# Design review: a minibinder for ribosomal protein S23

The target was bacterial ribosomal protein S23.

Target sequence: MVRKKIKTFEDLEIWQLGHKLSLIIYKITGKYPRNELFGLISQLRRAAISIPANIVEGYYRNTTKELIQFLYHARGSCGEVIYFLILSRDLNYISEKDYGELRNEYNILIRKITAMINSLKNK

Starting binder sequence: GSKAKKFLKEMKVLAKKLRKAMEEAKKTKEFEEVDAALEEAVEKYDEAKRAGADKVFPEYFKKFEDLILAAFDLINELVEAKMEEEEAQ

In silico complex, binder last:
Amino acid sequence: MVRKKIKTFEDLEIWQLGHKLSLIIYKITGKYPRNELFGLISQLRRAAISIPANIVEGYYRNTTKELIQFLYHARGSCGEVIYFLILSRDLNYISEKDYGELRNEYNILIRKITAMINSLKNK
Amino acid sequence: GSKAKKFLKEMKVLAKKLRKAMEEAKKTKEFEEVDAALEEAVEKYDEAKRAGADKVFPEYFKKFEDLILAAFDLINELVEAKMEEEEAQ
Repeated sequence: MVRKKIKTFEDLEIWQLGHKLSLIIYKITGKYPRNELFGLISQLRRAAISIPANIVEGYYRNTTKELIQFLYHARGSCGEVIYFLILSRDLNYISEKDYGELRNEYNILIRKITAMINSLKNK
Repeated sequence: GSKAKKFLKEMKVLAKKLRKAMEEAKKTKEFEEVDAALEEAVEKYDEAKRAGADKVFPEYFKKFEDLILAAFDLINELVEAKMEEEEAQ
């Protein structure tokens, strides 16, 4: 296990992965049918960016309990993204391969957020 | 009637905000502010269209939709540029 000094939220692995995945979501949804701009594109992008946004919000809170609350919200948003990815695949907007890769990455992010929550609860 | 005029007024405010955000994004190359402004614009457009305001002001709704699409295209361009920059590192 490698432990990095945390000087800003940008040093958090969960933020780094959440941010990277948000950019990937923006890239893939840019290719969706334009009529989805008023539906699936907007909803999926909102859910994706909520993850790093909640991590940042929690980082700037004053208490561990508050931080955990925002981490729960971030994890919930990961679930929301996974649902929209399922829908995107079933509508044939993304390939089975892209769906599988993205779903795997969001599962990894869920596990990392959960690990941080559990670590904070044990202090 | 008056409900459609209220929607038009609100849409004009959001269009100004969105255009300003687009100009700032072209300078800074950051897309977060224009994306937030786009989200507000899309929500209001959808709400107004469900209320039938598009049938009262069809030319303005087309103009507003074109602005939304232009902002969407700008955001996609900025995201692509940012991803290419990060891959080069």

All structures and outcomes described here were predicted by a model, and none was measured experimentally.

## Helix 3 and the contact with target Phe38

With aspartate in place of the binder's Phe72, predicted binding was far weaker than that of the starting design. From helix 3, the phenyl ring had rested against target Gly30, Leu37, Ile41 and Arg45. The mutant could not be placed reliably on the target, plausibly because a short, charged side chain could not fill this largely nonpolar site.

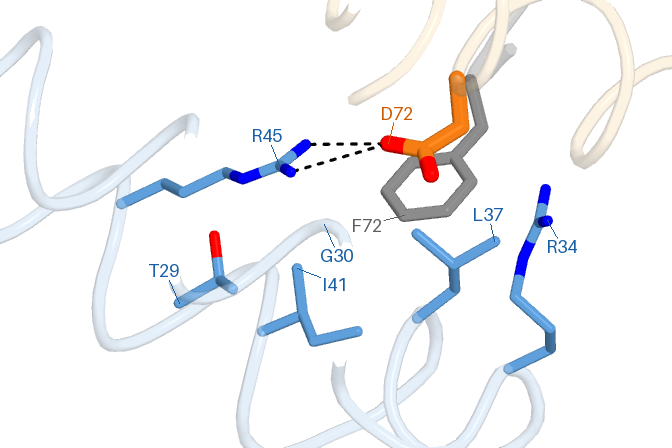
Aspartate (orange) in place of Phe72 (gray), with target Thr29, Gly30, Arg34, Leu37, Ile41 and Arg45 in blue. These views use one predicted model apiece and draw its polar contacts as dashes; the text goes by what most predictions agree on, which may be fewer bonds.

By the model's reckoning, the mutant with asparagine in place of Asp46 was a stronger binder than the starting design. The aspartate, on helix 2, had made no lasting contact, whereas asparagine hydrogen-bonded to the backbone of target Phe38, probably because its amide can donate a hydrogen bond. Binder Glu39 also settled against target Arg46. This mutant became the working design.

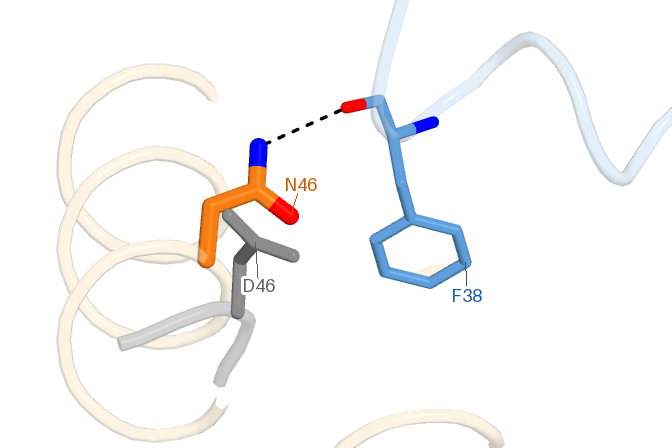
Asparagine in place of Asp46, shown with target Phe38.

The computed verdict on glutamine in place of Asn76 was reduced binding. Asparagine at this helix 3 position had hydrogen-bonded to target Arg45. Glutamine kept that bond, added one to the backbone of target Tyr26 and lay against Gly30, so the contacts did not explain the decline. Asn76 stayed.

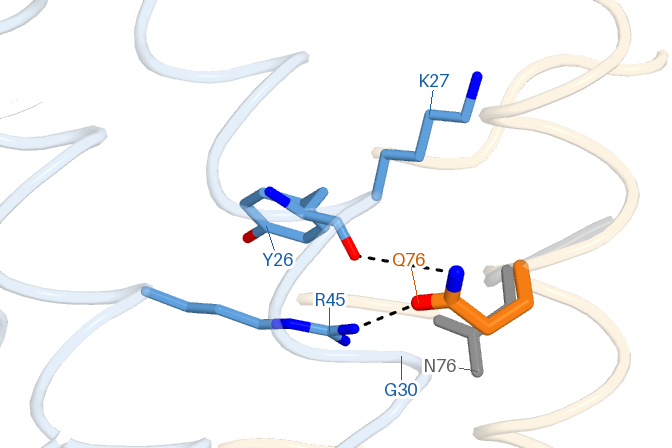
Glutamine in place of Asn76, with target Tyr26, Lys27, Gly30 and Arg45.

With aspartate in place of Phe72, now alongside Asn46, the binder was predicted to be inferior to the working design. The carboxylate formed salt bridges with target Arg34 and Arg45 and still met Leu37, but the ring's contacts with Gly30 and Ile41 were gone. Charge pairing apparently did not repay the lost packing.

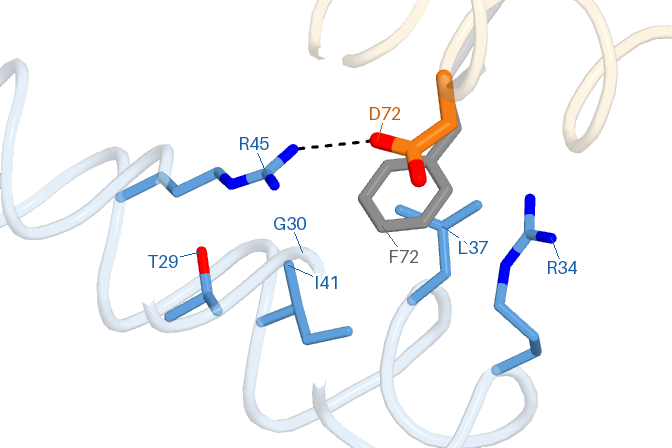
Aspartate in place of Phe72, with target residues including Arg34, Leu37 and Arg45.

The model rated phenylalanine in place of Asn46 far below the working design. Asparagine had bonded to the backbone of target Phe38, which a phenyl ring cannot do, and the ring may also have been too bulky. No dependable bound arrangement emerged, so the cause remained uncertain.

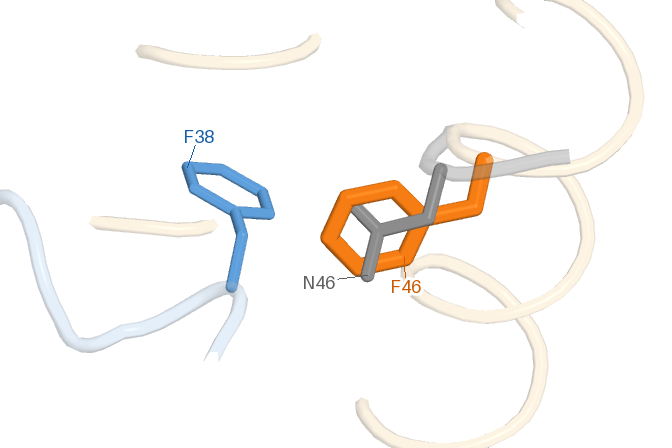
Phenylalanine in place of Asn46, shown with target Phe38.

For leucine in place of Phe72, the predicted verdict was sharply reduced binding. The model found no convincing way to seat this mutant on the target. Since leucine is also nonpolar, the result suggested that spanning target Gly30, Leu37, Ile41 and Arg45 took the size or flat shape of the ring.

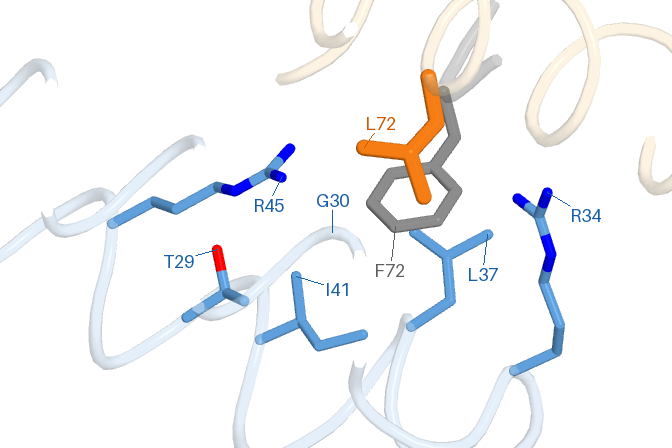
Leucine in place of Phe72, with target residues including Gly30, Leu37, Ile41 and Arg45.

With alanine in place of Asp73, the binder was expected to be weaker. The helix 3 aspartate had formed a salt bridge with target Arg34, while alanine, small and uncharged, made no persistent contact. Losing that charge pair was the likely cost, and the working design kept Asp73.

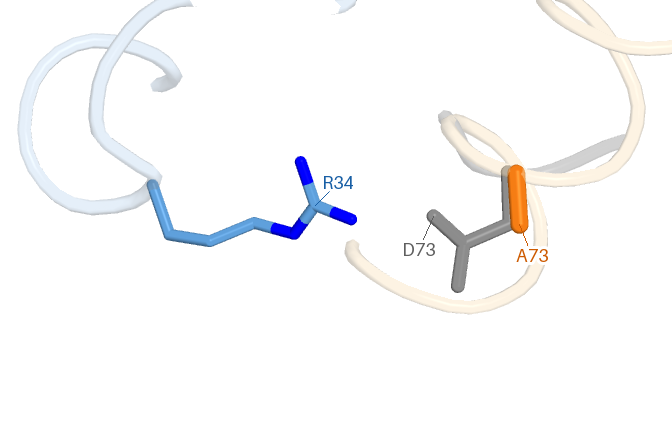
Alanine in place of Asp73, shown with target Arg34.

## Helix 2 along target Tyr26 and Arg46

By the model's reckoning, methionine in place of Glu39 gave a far stronger binder than the working design. The helix 2 glutamate had lain against target Arg46 and formed a salt bridge with it. Methionine gave up the bridge but packed across target Arg45, Arg46 and Ile49. Arginine has a hydrocarbon stem below its charged tip, and these stems, together with the isoleucine, probably offered a good surface for a flexible nonpolar chain. Met39 was carried forward.

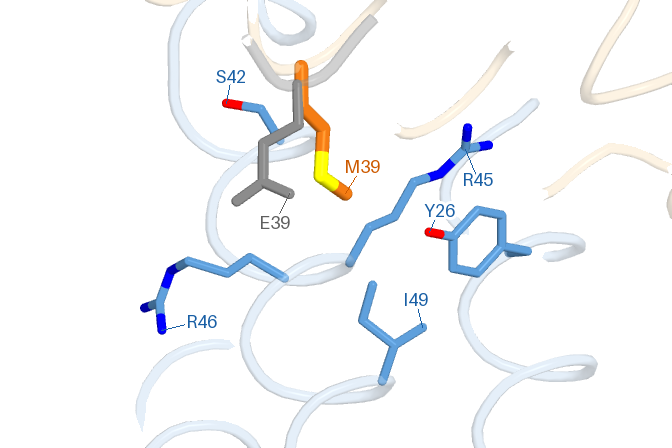
Methionine in place of Glu39, with target Tyr26, Ser42, Arg45, Arg46 and Ile49.

The modelled verdict on tyrosine in place of Phe31, together with aspartate in place of Glu65, was greatly reduced binding. On helix 2, Phe31 had contacted target Leu23 and Tyr26, but tyrosine kept only Leu23. On helix 3, either acid at position 65 met target Phe38, while binder Glu80 lost its packing against target Lys27. The added hydroxyl may have displaced the ring, although neither substitution was tested alone.

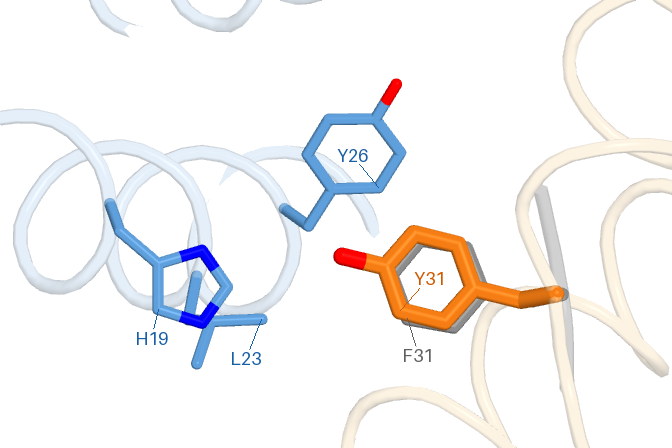
Tyrosine in place of Phe31, with target His19, Leu23 and Tyr26.

With glycine in place of Asp35, the binder was predicted to be far inferior. This helix 2 aspartate had both hydrogen-bonded to and leaned on target Tyr26, which glycine only grazed. Binder Met39 also lost target Arg45, and Met83 lost target Leu23 and Ile24, though Val79 gained target Lys27. Glycine has no side chain and tends to loosen helices, which could explain why the disturbance spread.

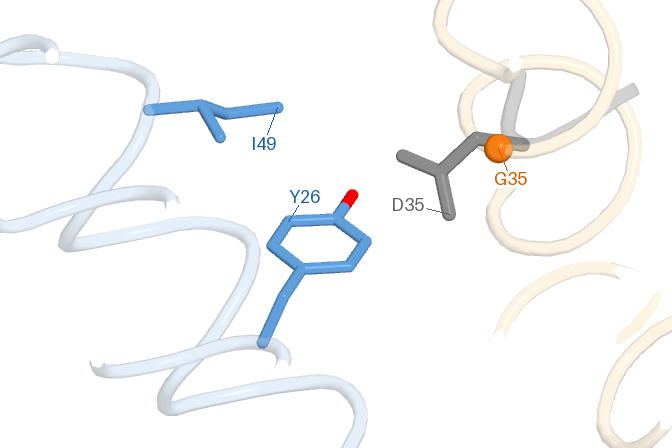
Glycine in place of Asp35, with target Tyr26 and Ile49.

The model judged the mutant with threonine in place of Phe31 a much weaker binder than the working design. Where the ring had covered target Leu23 and Tyr26, threonine held no stable contact, probably being too short and polar. As in the tyrosine mutant, position 31 no longer engaged target Tyr26. Phe31 was retained.

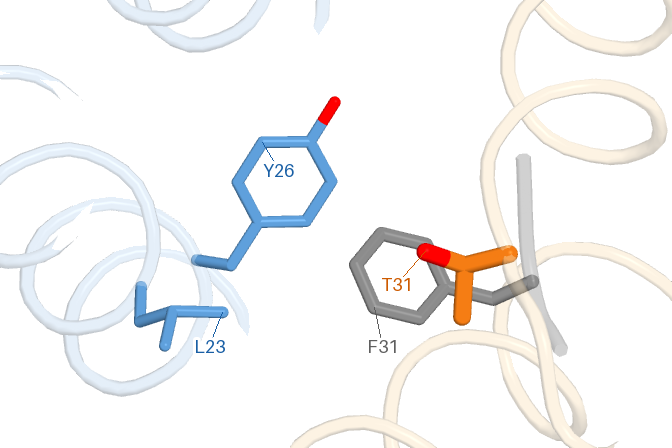
Threonine in place of Phe31, with target Leu23 and Tyr26.

## The target's arginines and the Leu37–Phe38 patch

The computed verdict on aspartate in place of Glu43, combined with methionine in place of Leu69, was improved binding. On helix 2, Glu43 had lacked a steady partner, whereas the shorter aspartate formed a salt bridge with target Arg46, the residue once paired with binder Glu39. On helix 3, methionine kept leucine's contact with target Arg34 and extended to Phe38. Either substitution or both could have supplied the gain, and both entered the working design.

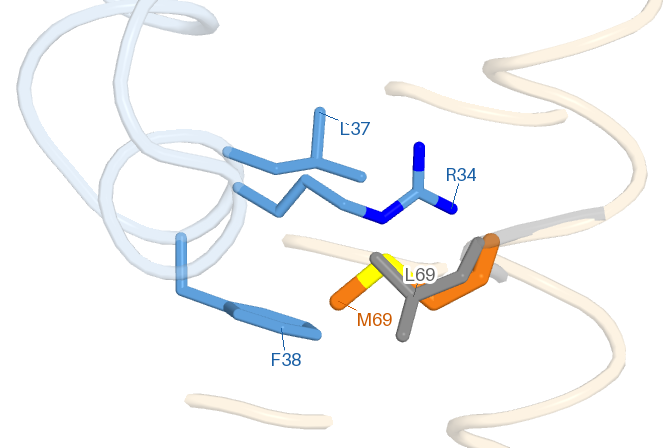
Methionine in place of Leu69, with target Arg34, Leu37 and Phe38.

With glutamate in place of Phe72 and tyrosine in place of Asp73, predicted binding fell far below that of the new working design. Glutamate paired with target Arg34 and Arg45 and touched Leu37, but lost Gly30 and Ile41, much as aspartate had. Tyrosine merely brushed target Arg34, where Asp73 had formed a salt bridge, and binder Met69 lost target Phe38. Both substitutions may have contributed.

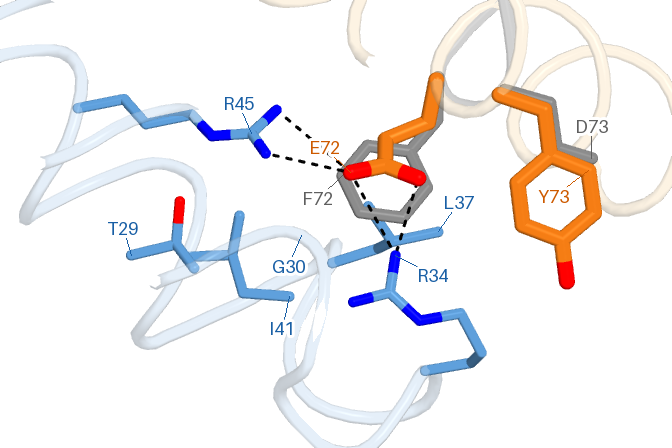
Glutamate in place of Phe72 and tyrosine in place of Asp73, with target residues including Arg34, Leu37 and Arg45.

In the model's estimate, leucine in place of Phe72 with glutamine in place of Glu86 made a weaker binder than the working design. Of the ring's partners, leucine retained only target Leu37, which binder Val42 now also reached. Position 86, on helix 3, had only glancing contact with target His19 and Leu23 before and after. Given leucine's earlier result alone, lost packing at position 72 was the likelier cause.

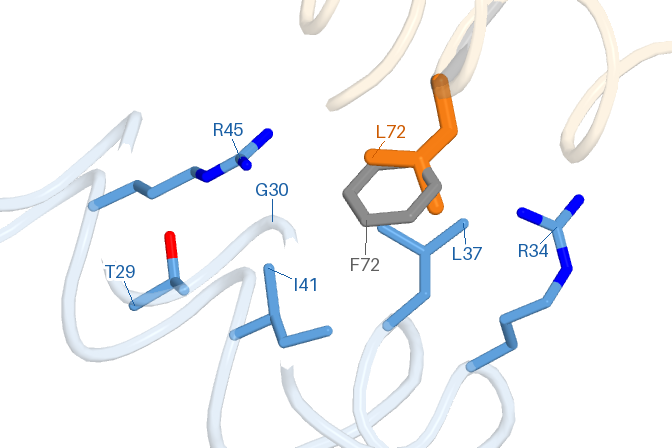
Leucine in place of Phe72, with target Thr29, Gly30, Arg34, Leu37, Ile41 and Arg45.

The predicted verdict on leucine in place of Met69, along with glutamine in place of Asn76, was reduced binding. Methionine had rested on target Arg34 and Phe38, while the restored leucine only skimmed Arg34 and Leu37. Glutamine again kept the bond to target Arg45 and added contacts with Gly30 and the Tyr26 backbone. Because glutamine had already lowered predicted binding alone, this mutant did not isolate the value of Met69.

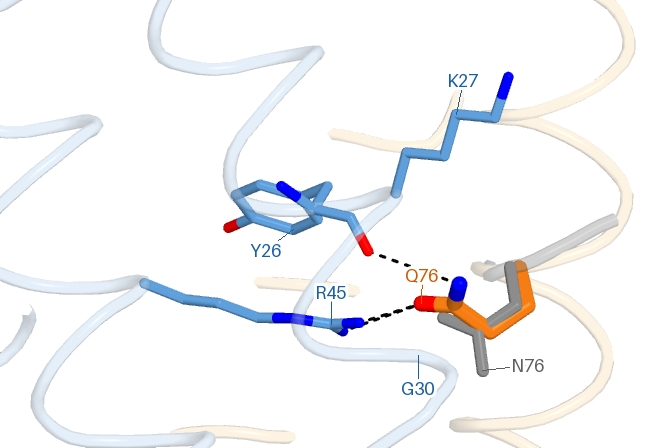
Glutamine in place of Asn76, shown with target Tyr26, Lys27, Gly30 and Arg45.

With valine in place of Phe72, the binder was computed to be far inferior to the working design. The small, branched side chain kept target Leu37 but missed Gly30, Ile41 and Arg45. Binder Ile68 lost target Leu37, and Met69 shifted from target Phe38 to Leu37, suggesting that the ring had also helped to position its neighbours.

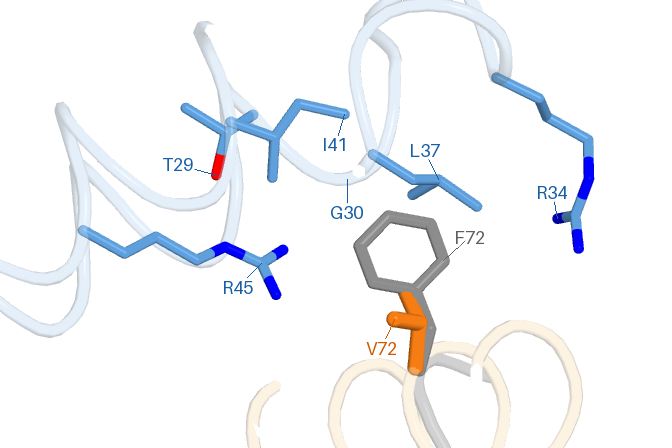
Valine in place of Phe72, with target residues including Gly30, Leu37, Ile41 and Arg45.

## The interface as a whole

The best design carried methionine in place of Glu39, aspartate in place of Glu43, asparagine in place of Asp46 and methionine in place of Leu69. It was predicted to bind far better than the starting design, and its interface was modelled with confidence.

Final binder sequence: GSKAKKFLKEMKVLAKKLRKAMEEAKKTKEFEEVDAALMEAVDKYNEAKRAGADKVFPEYFKKFEDLIMAAFDLINELVEAKMEEEEAQ

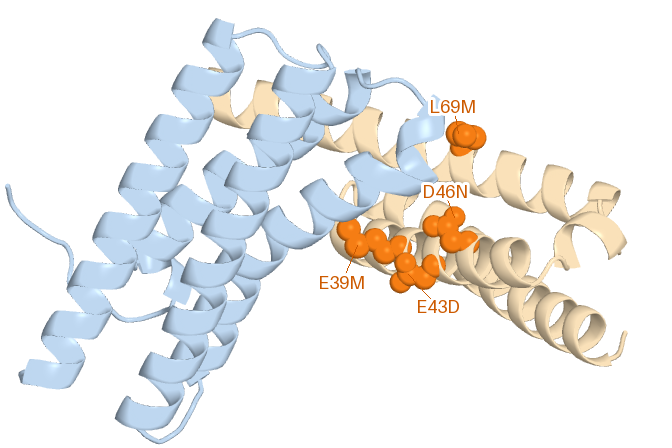
The final complex, with the target in pale blue, the binder in pale orange and side chains that differ from the start as orange spheres.

On helix 3, the predictions favored phenylalanine at position 72, spanning target Gly30, Leu37, Ile41 and Arg45. Beside it they preferred an acid at 73 for target Arg34, and asparagine over glutamine at 76 for target Arg45. On helix 2, they favored phenylalanine at 31 and aspartate at 35 around target Tyr26, a flexible nonpolar methionine at 39 reaching target Ile49, and a small amide at 46 for the backbone of target Phe38.

Asp43 and Met69 were supported only as a pair. Binder Val42, Tyr45 and Ile68 around target Phe38, Ile75 and Val79 on target Tyr26, and Glu80 and Met83 by target Lys27 also formed the modelled interface, but were never varied.

The predictions argued against acidic or smaller aliphatic side chains at 72, threonine at 31, glycine at 35, phenylalanine at 46 and alanine at 73, and less certainly against tyrosine at 31. Overall, they favored broad nonpolar packing with polar contacts beside it, and gave no reason to trade that packing for salt bridges to the target's arginines.